Substitutions in a nanobody designed against a DUF7803 domain-containing protein

The target was a DUF7803 domain-containing protein from Pentapetalae, possibly a single domain of it, and the binder was a 126-residue nanobody. All structures and binding effects described here were predicted by computer, and none was measured. Residues are numbered sequentially along each chain, without an antibody numbering scheme.

Target sequence: MPLDLAKERASQLESETTTLDRRLILASGIEGAEGFRQRWSLHGRLTDTKKRLEALKQGLENRKNKDNITASIKALTTRKWFFW

Starting nanobody sequence: EVQLLESGGGLVQAGDSLRLSCAASGRTSGILAVGWFRQAPGKEREFVAAINFRDGTLYYADSVKGRFTISRDNAKNTVYLQMNSLKPEDTAIYYCAAKVLVWNPRRGRYEIDEYWGQGTQVTVSS

Folding the sequences together gives this model.
Amino acid sequence: MPLDLAKERASQLESETTTLDRRLILASGIEGAEGFRQRWSLHGRLTDTKKRLEALKQGLENRKNKDNITASIKALTTRKWFFW
Amino acid sequence: EVQLLESGGGLVQAGDSLRLSCAASGRTSGILAVGWFRQAPGKEREFVAAINFRDGTLYYADSVKGRFTISRDNAKNTVYLQMNSLKPEDTAIYYCAAKVLVWNPRRGRYEIDEYWGQGTQVTVSS
């Protein structure tokens, strides 16, 4: 994958991660089966998106954008325990 | 890793009952929740029922509430789905899935992973 495409894809995935985190927080305020179903589904999508982002970062290896991406991933991962 | 194995599916008539089992093996101490999902031909997978392993809370989709019961046997690491008053609309492949807390040594933290069984077919004839 060309470098410019990899950077653009990483930015898209980071934006998607932020959106999913907001939706997951909102779903934690919904009680009952619908809330549980939404949290389960959103968490699955968030986990998949983060795995794809980490793979892309590994391929980029290097470049100088690591701190922002790493901080975002850490914050989201830490919050996941609270939703269960 | 965790492995999930569904069993108990089959062909039955409307009004009959079935009990599905989801046997968990491997690193089961980290299981946070187990859910049952189903997928009929041509339809999206839908949520059926779940149990929160931390506080025992049970969840049911509206379409199965009152007919299906999810339960757990801690001694056998098995979750059950008792399906009563089955309807043709319940025909689907039923999957169990688990959310599991797993240590990630590369990142130095716990993460929540998702594991799925292979599914068991339930067919309800009218």
């Amino acid at each position: 994958m060309p470098l410019d495409l990899a950077k653009e894809r990483a930015s898209q995935l980071e934006s998607e991660t932020t959106t999913l985190d907001r939706r997951l927080i909102l779903a934690s305020g919904i009680e009952g089966a619908e809330g549980f179903r939404q949290r389960w589904s959103l968490h699955g999508r968030l986990t998949d998106t983060k795995k794809r982002l980490e793979a892309l970062k590994q391929g980029l290896e290097n470049r100088k954008n690591k701190d922002n991406i790493t901080a975002s991933i850490k914050a989201l991962t830490t919050r996941k325990w609270f939703f269960w | 890793e965790v492995q999930l194995l569904e069993s108990g599916g089959g062909l039955v008539q409307a009004g009959d009952s079935l009990r599905l089992s989801c046997a968990a093996s491997g690193r089961t101490s980290g299981i946070l929740a187990v859910g049952w999902f189903r997928q009929a031909p041509g339809k999206e997978r839908e949520f059926v029922a779940a149990i929160n392993f931390r506080d025992g809370t049970l969840y049911y989709a509206d379409s199965v509430k009152g007919r299906f019961t999810i339960s757990r046997d801690n001694a056998k690491n098995t979750v059950y789905l008792q399906m009563n008053s089955l309807k043709p609309e319940d025909t689907a492949i039923y999957y169990c899935a688990a959310k599991v807390l797993v240590w990630n040594p590369r990142r130095g933290r716990y993460e929540i992973d998702e594991y799925w069984g292979q599914g068991t077919q339930v067919t309800v004839s009218s």

The starting design sat against a largely helical surface. Its framework residue F47 and CDR2 residues A50 and Y59 gathered around target F36, while framework F37 and CDR3 residue A97 lay against target W40. Also in CDR3, K99 engaged target W40 and H43, and I112 rested on H43. Farther along the site, binder R106 hydrogen-bonded to target Q58, and binder R107 formed a salt bridge with target E54, which also had the like charge of binder E111 nearby. Each variant was built on the best design so far, called the current lead, and compared with it.

1. G30S changed a CDR1 glycine that had no stable contact with the target. The variant ranked worse, and the starting design remained the current lead. No reliable binding pose emerged, so contacts could not explain the result, though the loop may have needed a backbone shape that glycine adopts more easily.

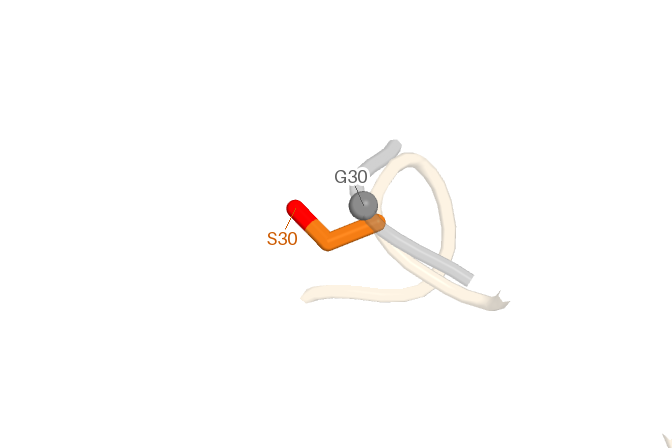
G30S is shown with no target residue near enough to draw; in the close-ups, the old side chain is gray, the new one orange and target residues blue. Dashes in these pictures mark polar contacts in a single prediction; the description keeps to bonds found in a majority of the models.

2. A33P replaced a CDR1 alanine that only grazed target F36 and W40. Predicted affinity rose sharply, and this variant became the current lead. The proline nestled against target F36, W40 and W84, and binder E114 also came to rest on W40. Proline's nonpolar ring suits aromatic faces and restricts the backbone, so it probably both filled the space and steadied the loop.

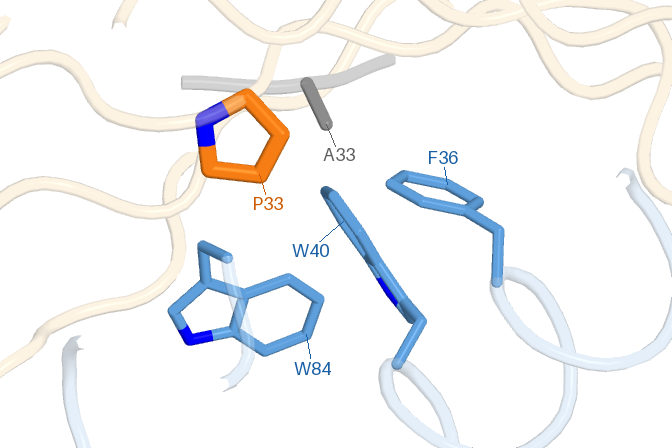
A33P is shown with target F36, W40 and W84.

3. N52Y altered a CDR2 asparagine in slight contact with target W84. The calculation disfavored it, and N52 was kept. The tyrosine lay against target F36 and W84 and hydrogen-bonded to target R39, so the new contacts did not account for the loss. Fitting the large ring may have carried a cost that outweighed them.

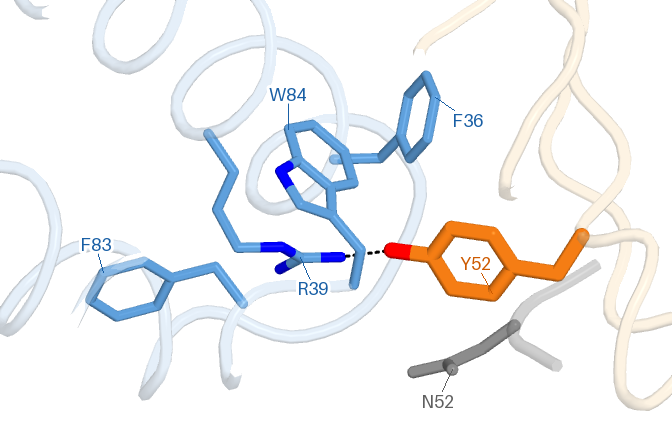
N52Y is shown with target F36, R39, F83 and W84.

4. W103Y exchanged a CDR3 tryptophan that made no lasting target contact. The substitution was predicted to be harmless but offered no gain, and it was not adopted. Binder R54 picked up a contact with target W84, but the tyrosine itself stayed unengaged, which probably explained why either ring would do.

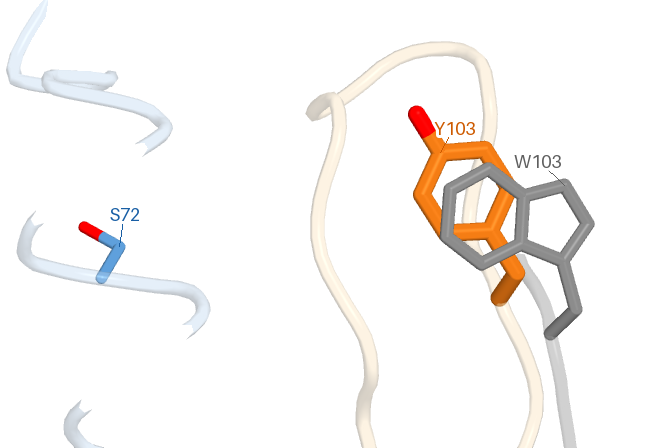
W103Y is shown with target S72.

5. Y110A removed the ring of a CDR3 tyrosine that had no consistent partner on the target. Predicted affinity stayed about the same, and the current lead was unchanged. The alanine merely brushed target K80, suggesting that a large side chain here added little to the interface.

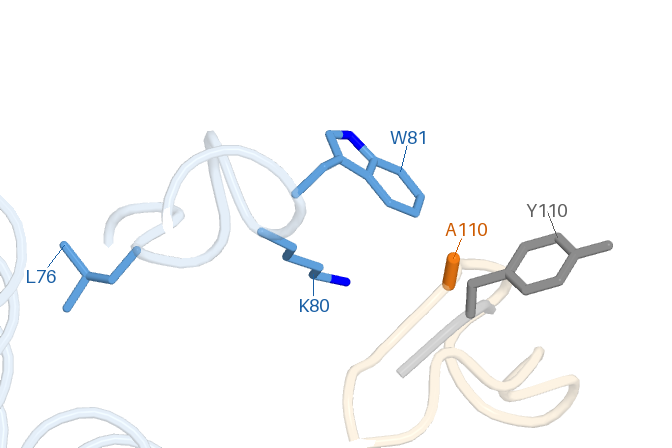
Y110A is shown with target L76, K80 and W81.

6. Y59D put an aspartate in place of the CDR2 tyrosine that covered target G32, A33 and F36. It ranked far worse and was dropped. The variant could not be placed on the target with confidence. A broad ring suits this nonpolar patch, whereas a short carboxylate would likely cover little of it and be costly to strip of water.

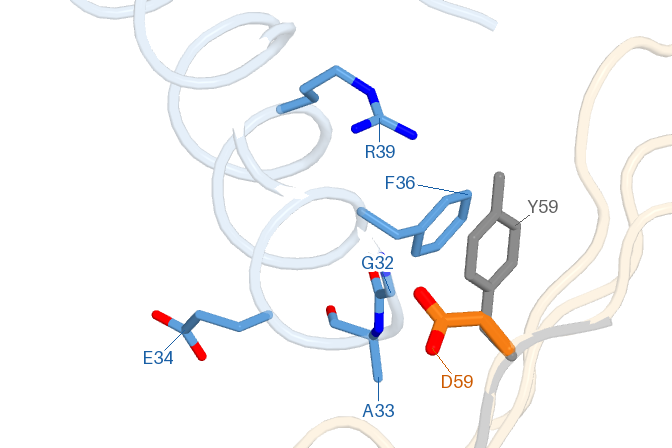
Y59D, laid onto the earlier design's pose, is shown with target G32, A33, E34, F36 and R39.

7. P33G substituted glycine for the CDR1 proline that sat among target F36, W40 and W84. Predicted affinity fell steeply, so the proline stayed. The modelling found no dependable pose. Glycine has no side chain to offer the aromatic rings and loosens the backbone, and either effect could have contributed.

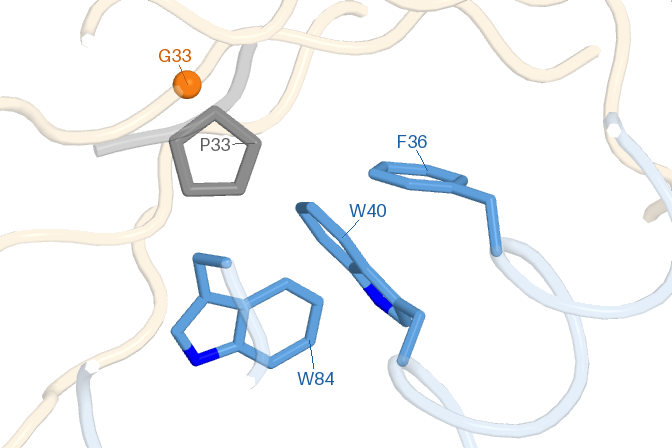
P33G, laid onto the earlier design's pose, is shown with target F36, W40 and W84.

8. R107K changed the CDR3 arginine that formed a salt bridge with target E54. The calculation had no clear preference, and the arginine was retained. Lysine made the same salt bridge, while binder R109 gained a contact with target T77. Either positive side chain apparently served here.

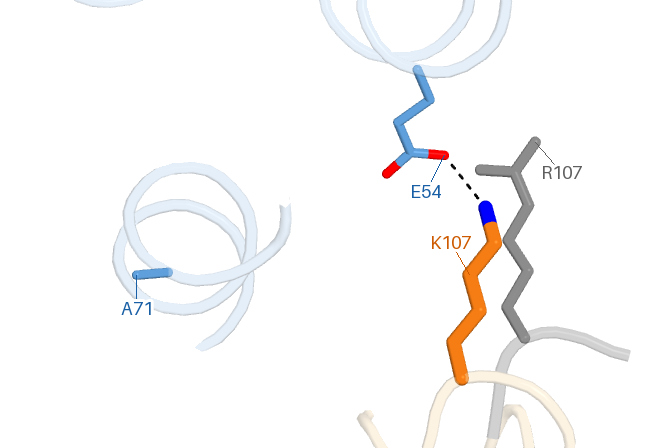
R107K is shown with target E54 and A71.

9. I112S replaced the CDR3 isoleucine resting on target H43. This was expected to reduce affinity greatly and was not carried forward. The serine only skimmed target H43 and T47. Elsewhere, binder D113 gained a salt bridge with target K51, while binder E111 came close to the like charge of target E54. The loss of a sizeable nonpolar surface against the histidine was the likely main cost.

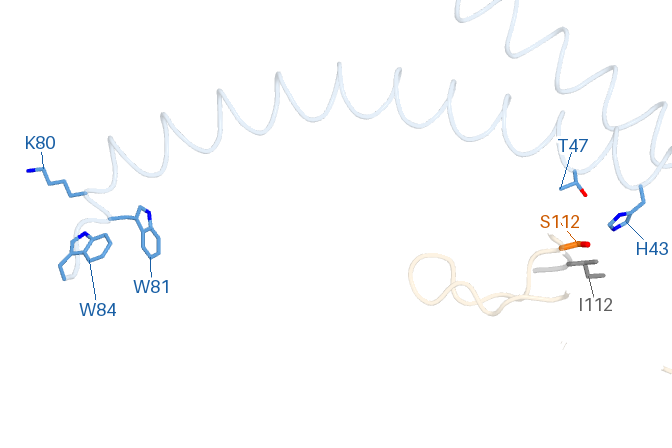
I112S is shown with target H43, T47, K80, W81 and W84.

10. E114V altered the CDR3 glutamate that lay against target W40. The substitution was predicted to be very harmful, and E114 was kept. No trustworthy pose was obtained. A nonpolar residue might seem a good match for tryptophan, but short, branched valine may have lacked the reach or the charge that glutamate supplied.

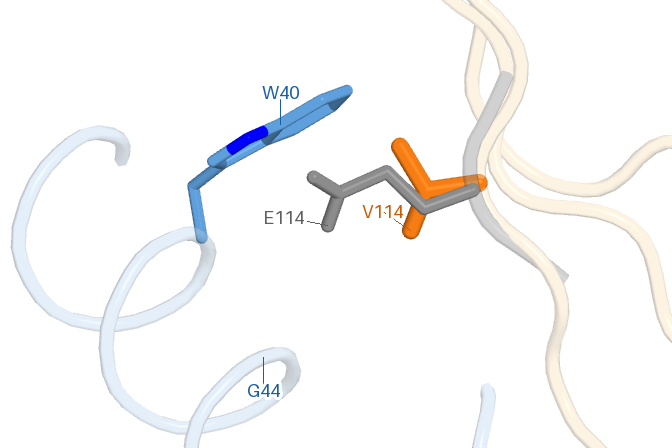
E114V is shown with target W40 and G44.

11. A97W enlarged the alanine at the base of CDR3 that touched target W40. The variant was strongly disfavored by the calculation and was set aside. Its position on the target was left uncertain. Since even a methyl group reached W40, there was probably no room for an indole ring.

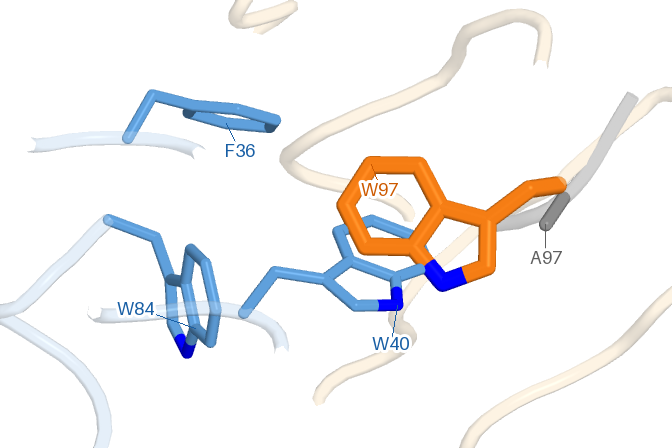
A97W, laid onto the earlier design's pose, is shown with target F36, W40 and W84.

12. L101E introduced a negative charge at a CDR3 leucine with no persistent target contact. It ranked better and became the current lead, which now carried A33P and L101E. The glutamate lay against target T77 and K80 and formed a salt bridge with K80. Binder L32 also reached target K80, binder R54 hydrogen-bonded to the backbone of target W84, and binder R109 met target I73, although binder K99 lost its packing against target H43. Pairing with the lysine probably turned an idle position into an anchor that helped neighboring loops settle.

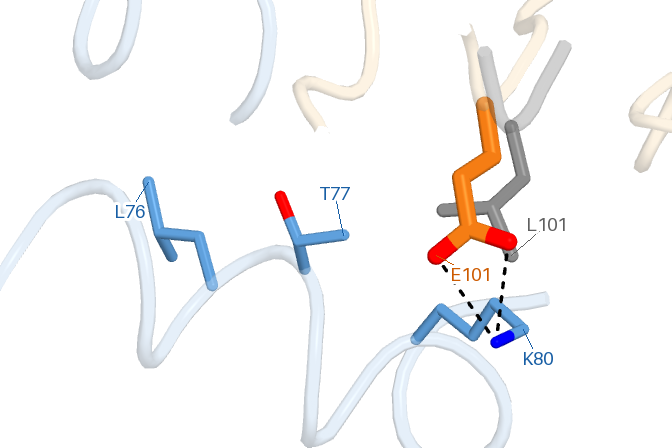
L101E is shown with target L76, T77 and K80.

13. P33A restored the original CDR1 alanine in the current lead, where proline contacted target F36, W40 and W84. Predicted affinity dropped markedly, and the reversal was rejected. Alanine held on to F36 alone. Binder I112 gained a contact with target W84, but binder L32 left target K80, and binder R109 lost target E54 and I73. The proline thus still mattered alongside E101, and it seemed to support contacts well beyond its own.

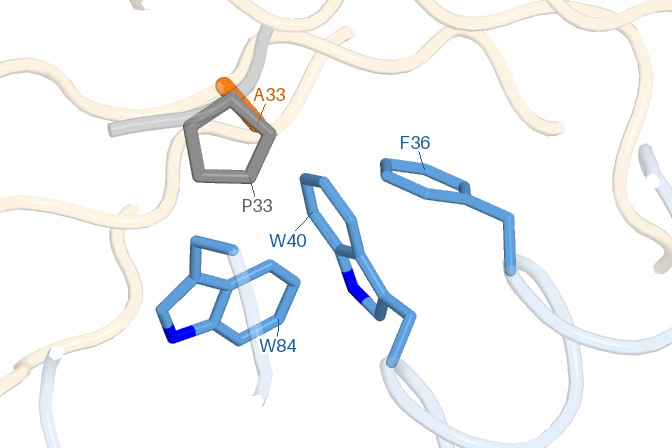
P33A is shown with target F36, W40 and W84.

14. L32H replaced the CDR1 leucine lying against target K80 and W84. The variant ranked much worse, so leucine remained. Histidine found no stable contact. Binder K99 regained its packing against target H43, but the bond from binder R54 to the target W84 backbone disappeared, as did a salt bridge between binder E111 and target K51. A flat, polar ring probably matched the lysine's hydrocarbon stem and the tryptophan less well than leucine did.

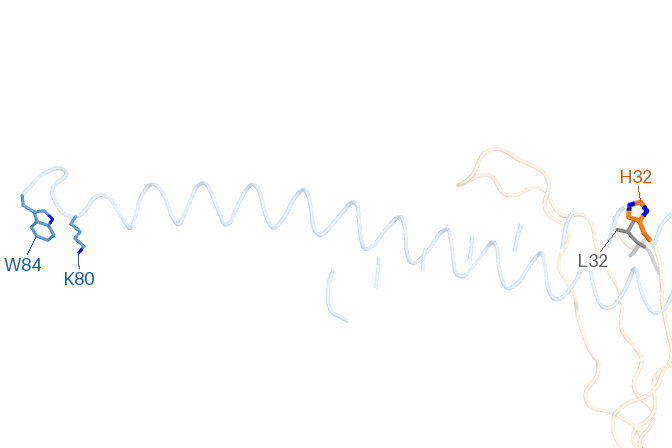
L32H is shown with target K80 and W84.

15. I112R placed an arginine at the CDR3 isoleucine, which in the current lead touched target H43, T77 and K80. It was expected to reduce affinity substantially and was discarded. Arginine kept only the H43 contact. Binder K99 again leaned on that histidine, but binder L32 and E101 lost their packing against target K80, and binder R54 lost its bond to target W84. Like serine, arginine probably failed to supply compact nonpolar bulk, and its charge may also have been repelled by K80.

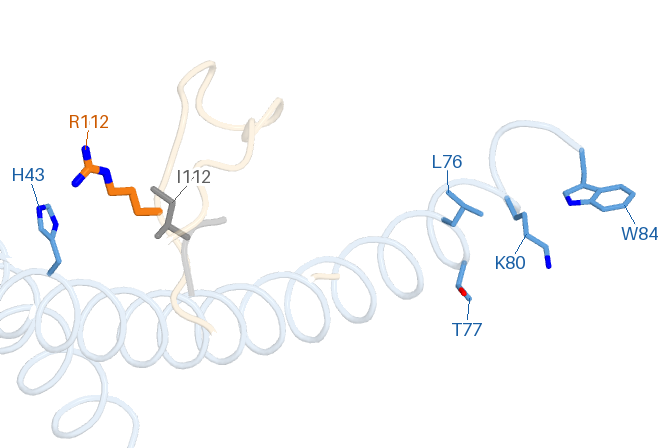
I112R is shown with target H43, L76, T77, K80 and W84.

16. E114Q removed the charge, while keeping the length, of the CDR3 glutamate beside target W40. The calculation disfavored it heavily, and the current lead stood. Glutamine made only glancing contact with target W40 and G44. Binder R107 gained packing against target E54, but the links from binder L32 to target K80, the binder Y110 backbone to target T77, and binder E111 to target K51 were lost. Together with the valine result, this suggested that the carboxylate itself mattered, perhaps by holding CDR3 in shape, though the contacts did not show how.

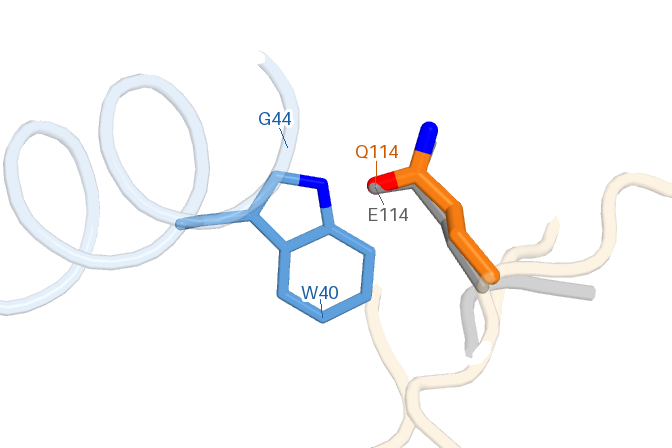
E114Q is shown with target W40 and G44.

17. R109Y exchanged a CDR3 arginine that formed a salt bridge with target E54 and lay along target T70 and I73. Predicted affinity was essentially unchanged, and the substitution was not taken up. Tyrosine gave up the salt bridge and rested on target T70 and K74. Either its packing compensated, or the charge pair had been worth little.

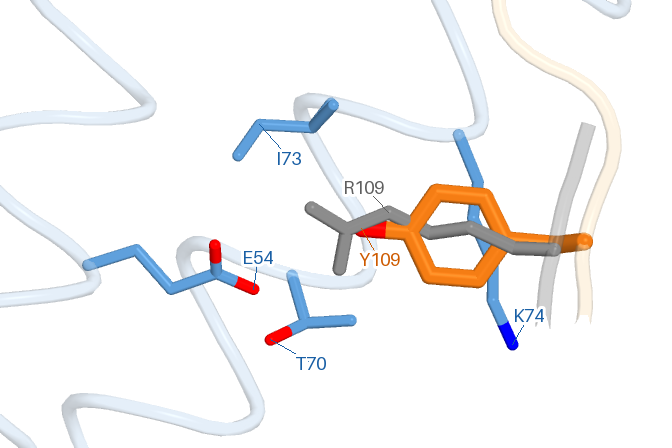
R109Y is shown with target E54, T70, I73 and K74.

18. L32W put a tryptophan at the CDR1 leucine that contacted target K80 and W84. This was predicted to be highly harmful, and L32 was kept. The indole touched K80 but not W84, and the links from binder R54, Y110 and E111 to target W84, T77 and K51, respectively, were lost. With histidine also disfavored, the site appeared to prefer leucine's aliphatic shape to an aromatic ring.

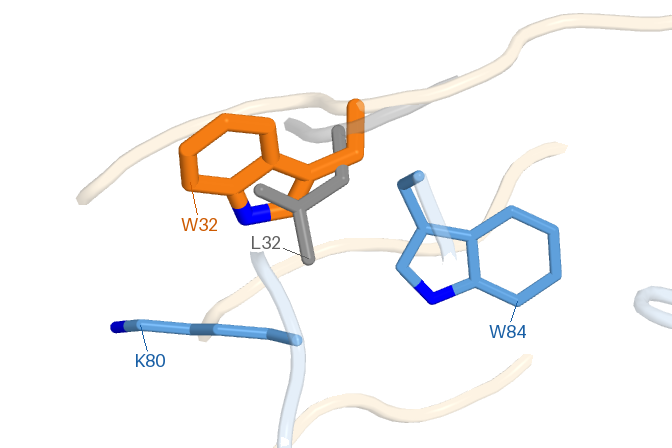
L32W is shown with target K80 and W84.

19. K99Q changed a CDR3 lysine that lay against target W40 and W84 and hydrogen-bonded to target H43 and the W40 backbone. The variant ranked far worse and was not kept. Glutamine preserved the W40 contacts and hydrogen-bonded to W84, but lost the H43 bond and the packing against W84. Nearby contacts were reshuffled: binder E101 gained a bond to the target W81 backbone, for example, while binder L32 left target K80. Lysine's longer stem and positive tip probably suited these aromatic surroundings better than a neutral amide.

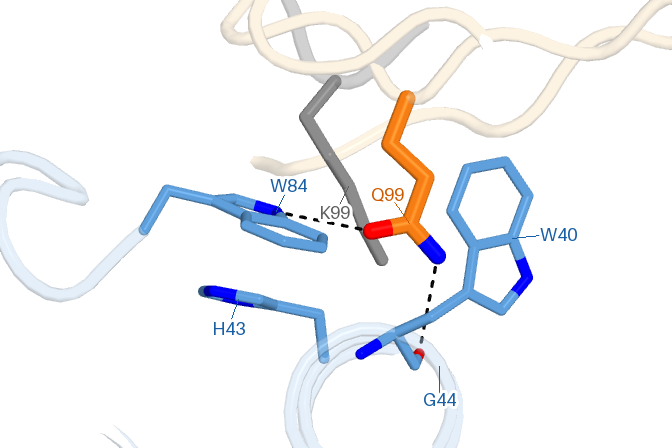
K99Q is shown with target W40, H43, G44 and W84.

The best design overall carried A33P and L101E. It ranked far better than the starting nanobody, and its interface was predicted with moderate confidence.

Final nanobody sequence: EVQLLESGGGLVQAGDSLRLSCAASGRTSGILPVGWFRQAPGKEREFVAAINFRDGTLYYADSVKGRFTISRDNAKNTVYLQMNSLKPEDTAIYYCAAKVEVWNPRRGRYEIDEYWGQGTQVTVSS

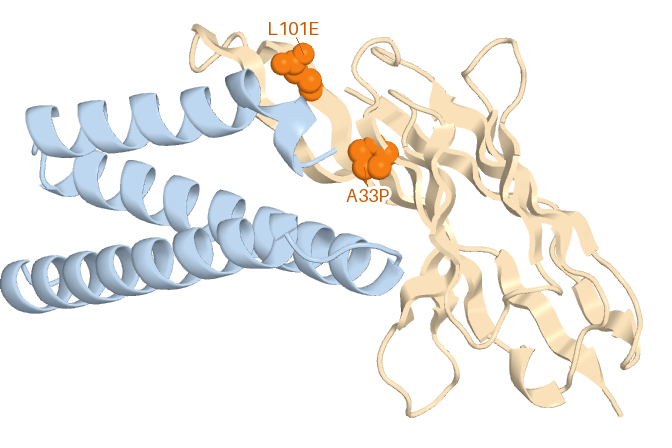
The whole final complex is shown with the target in pale blue, the binder in pale orange and the side chains that differ from the start as orange spheres.

The predictions favored a binder that fitted closely around target F36, W40 and W84. On the binder, this meant a rigid proline at 33, a broad tyrosine at 59, a small alanine at 97 and a long, positive lysine at 99. Glutamate was preferred at 114 even though its contact was with a tryptophan. Binder F37, F47 and A50 also lined this aromatic patch but were never varied. Around target K80, the calculations favored an acidic partner at binder position 101 and aliphatic side chains at 32 and 112, with I112 also covering target H43 and T77.

Binder positions 103, 107, 109 and 110 tolerated the substitutions tried, without predicted gain. The changes to avoid, according to the predictions, were aromatic rings at 32, 52 or 97, smaller residues at 33, serine at 30, aspartate at 59, polar or charged residues at 112, and loss of the charge at 99 or 114.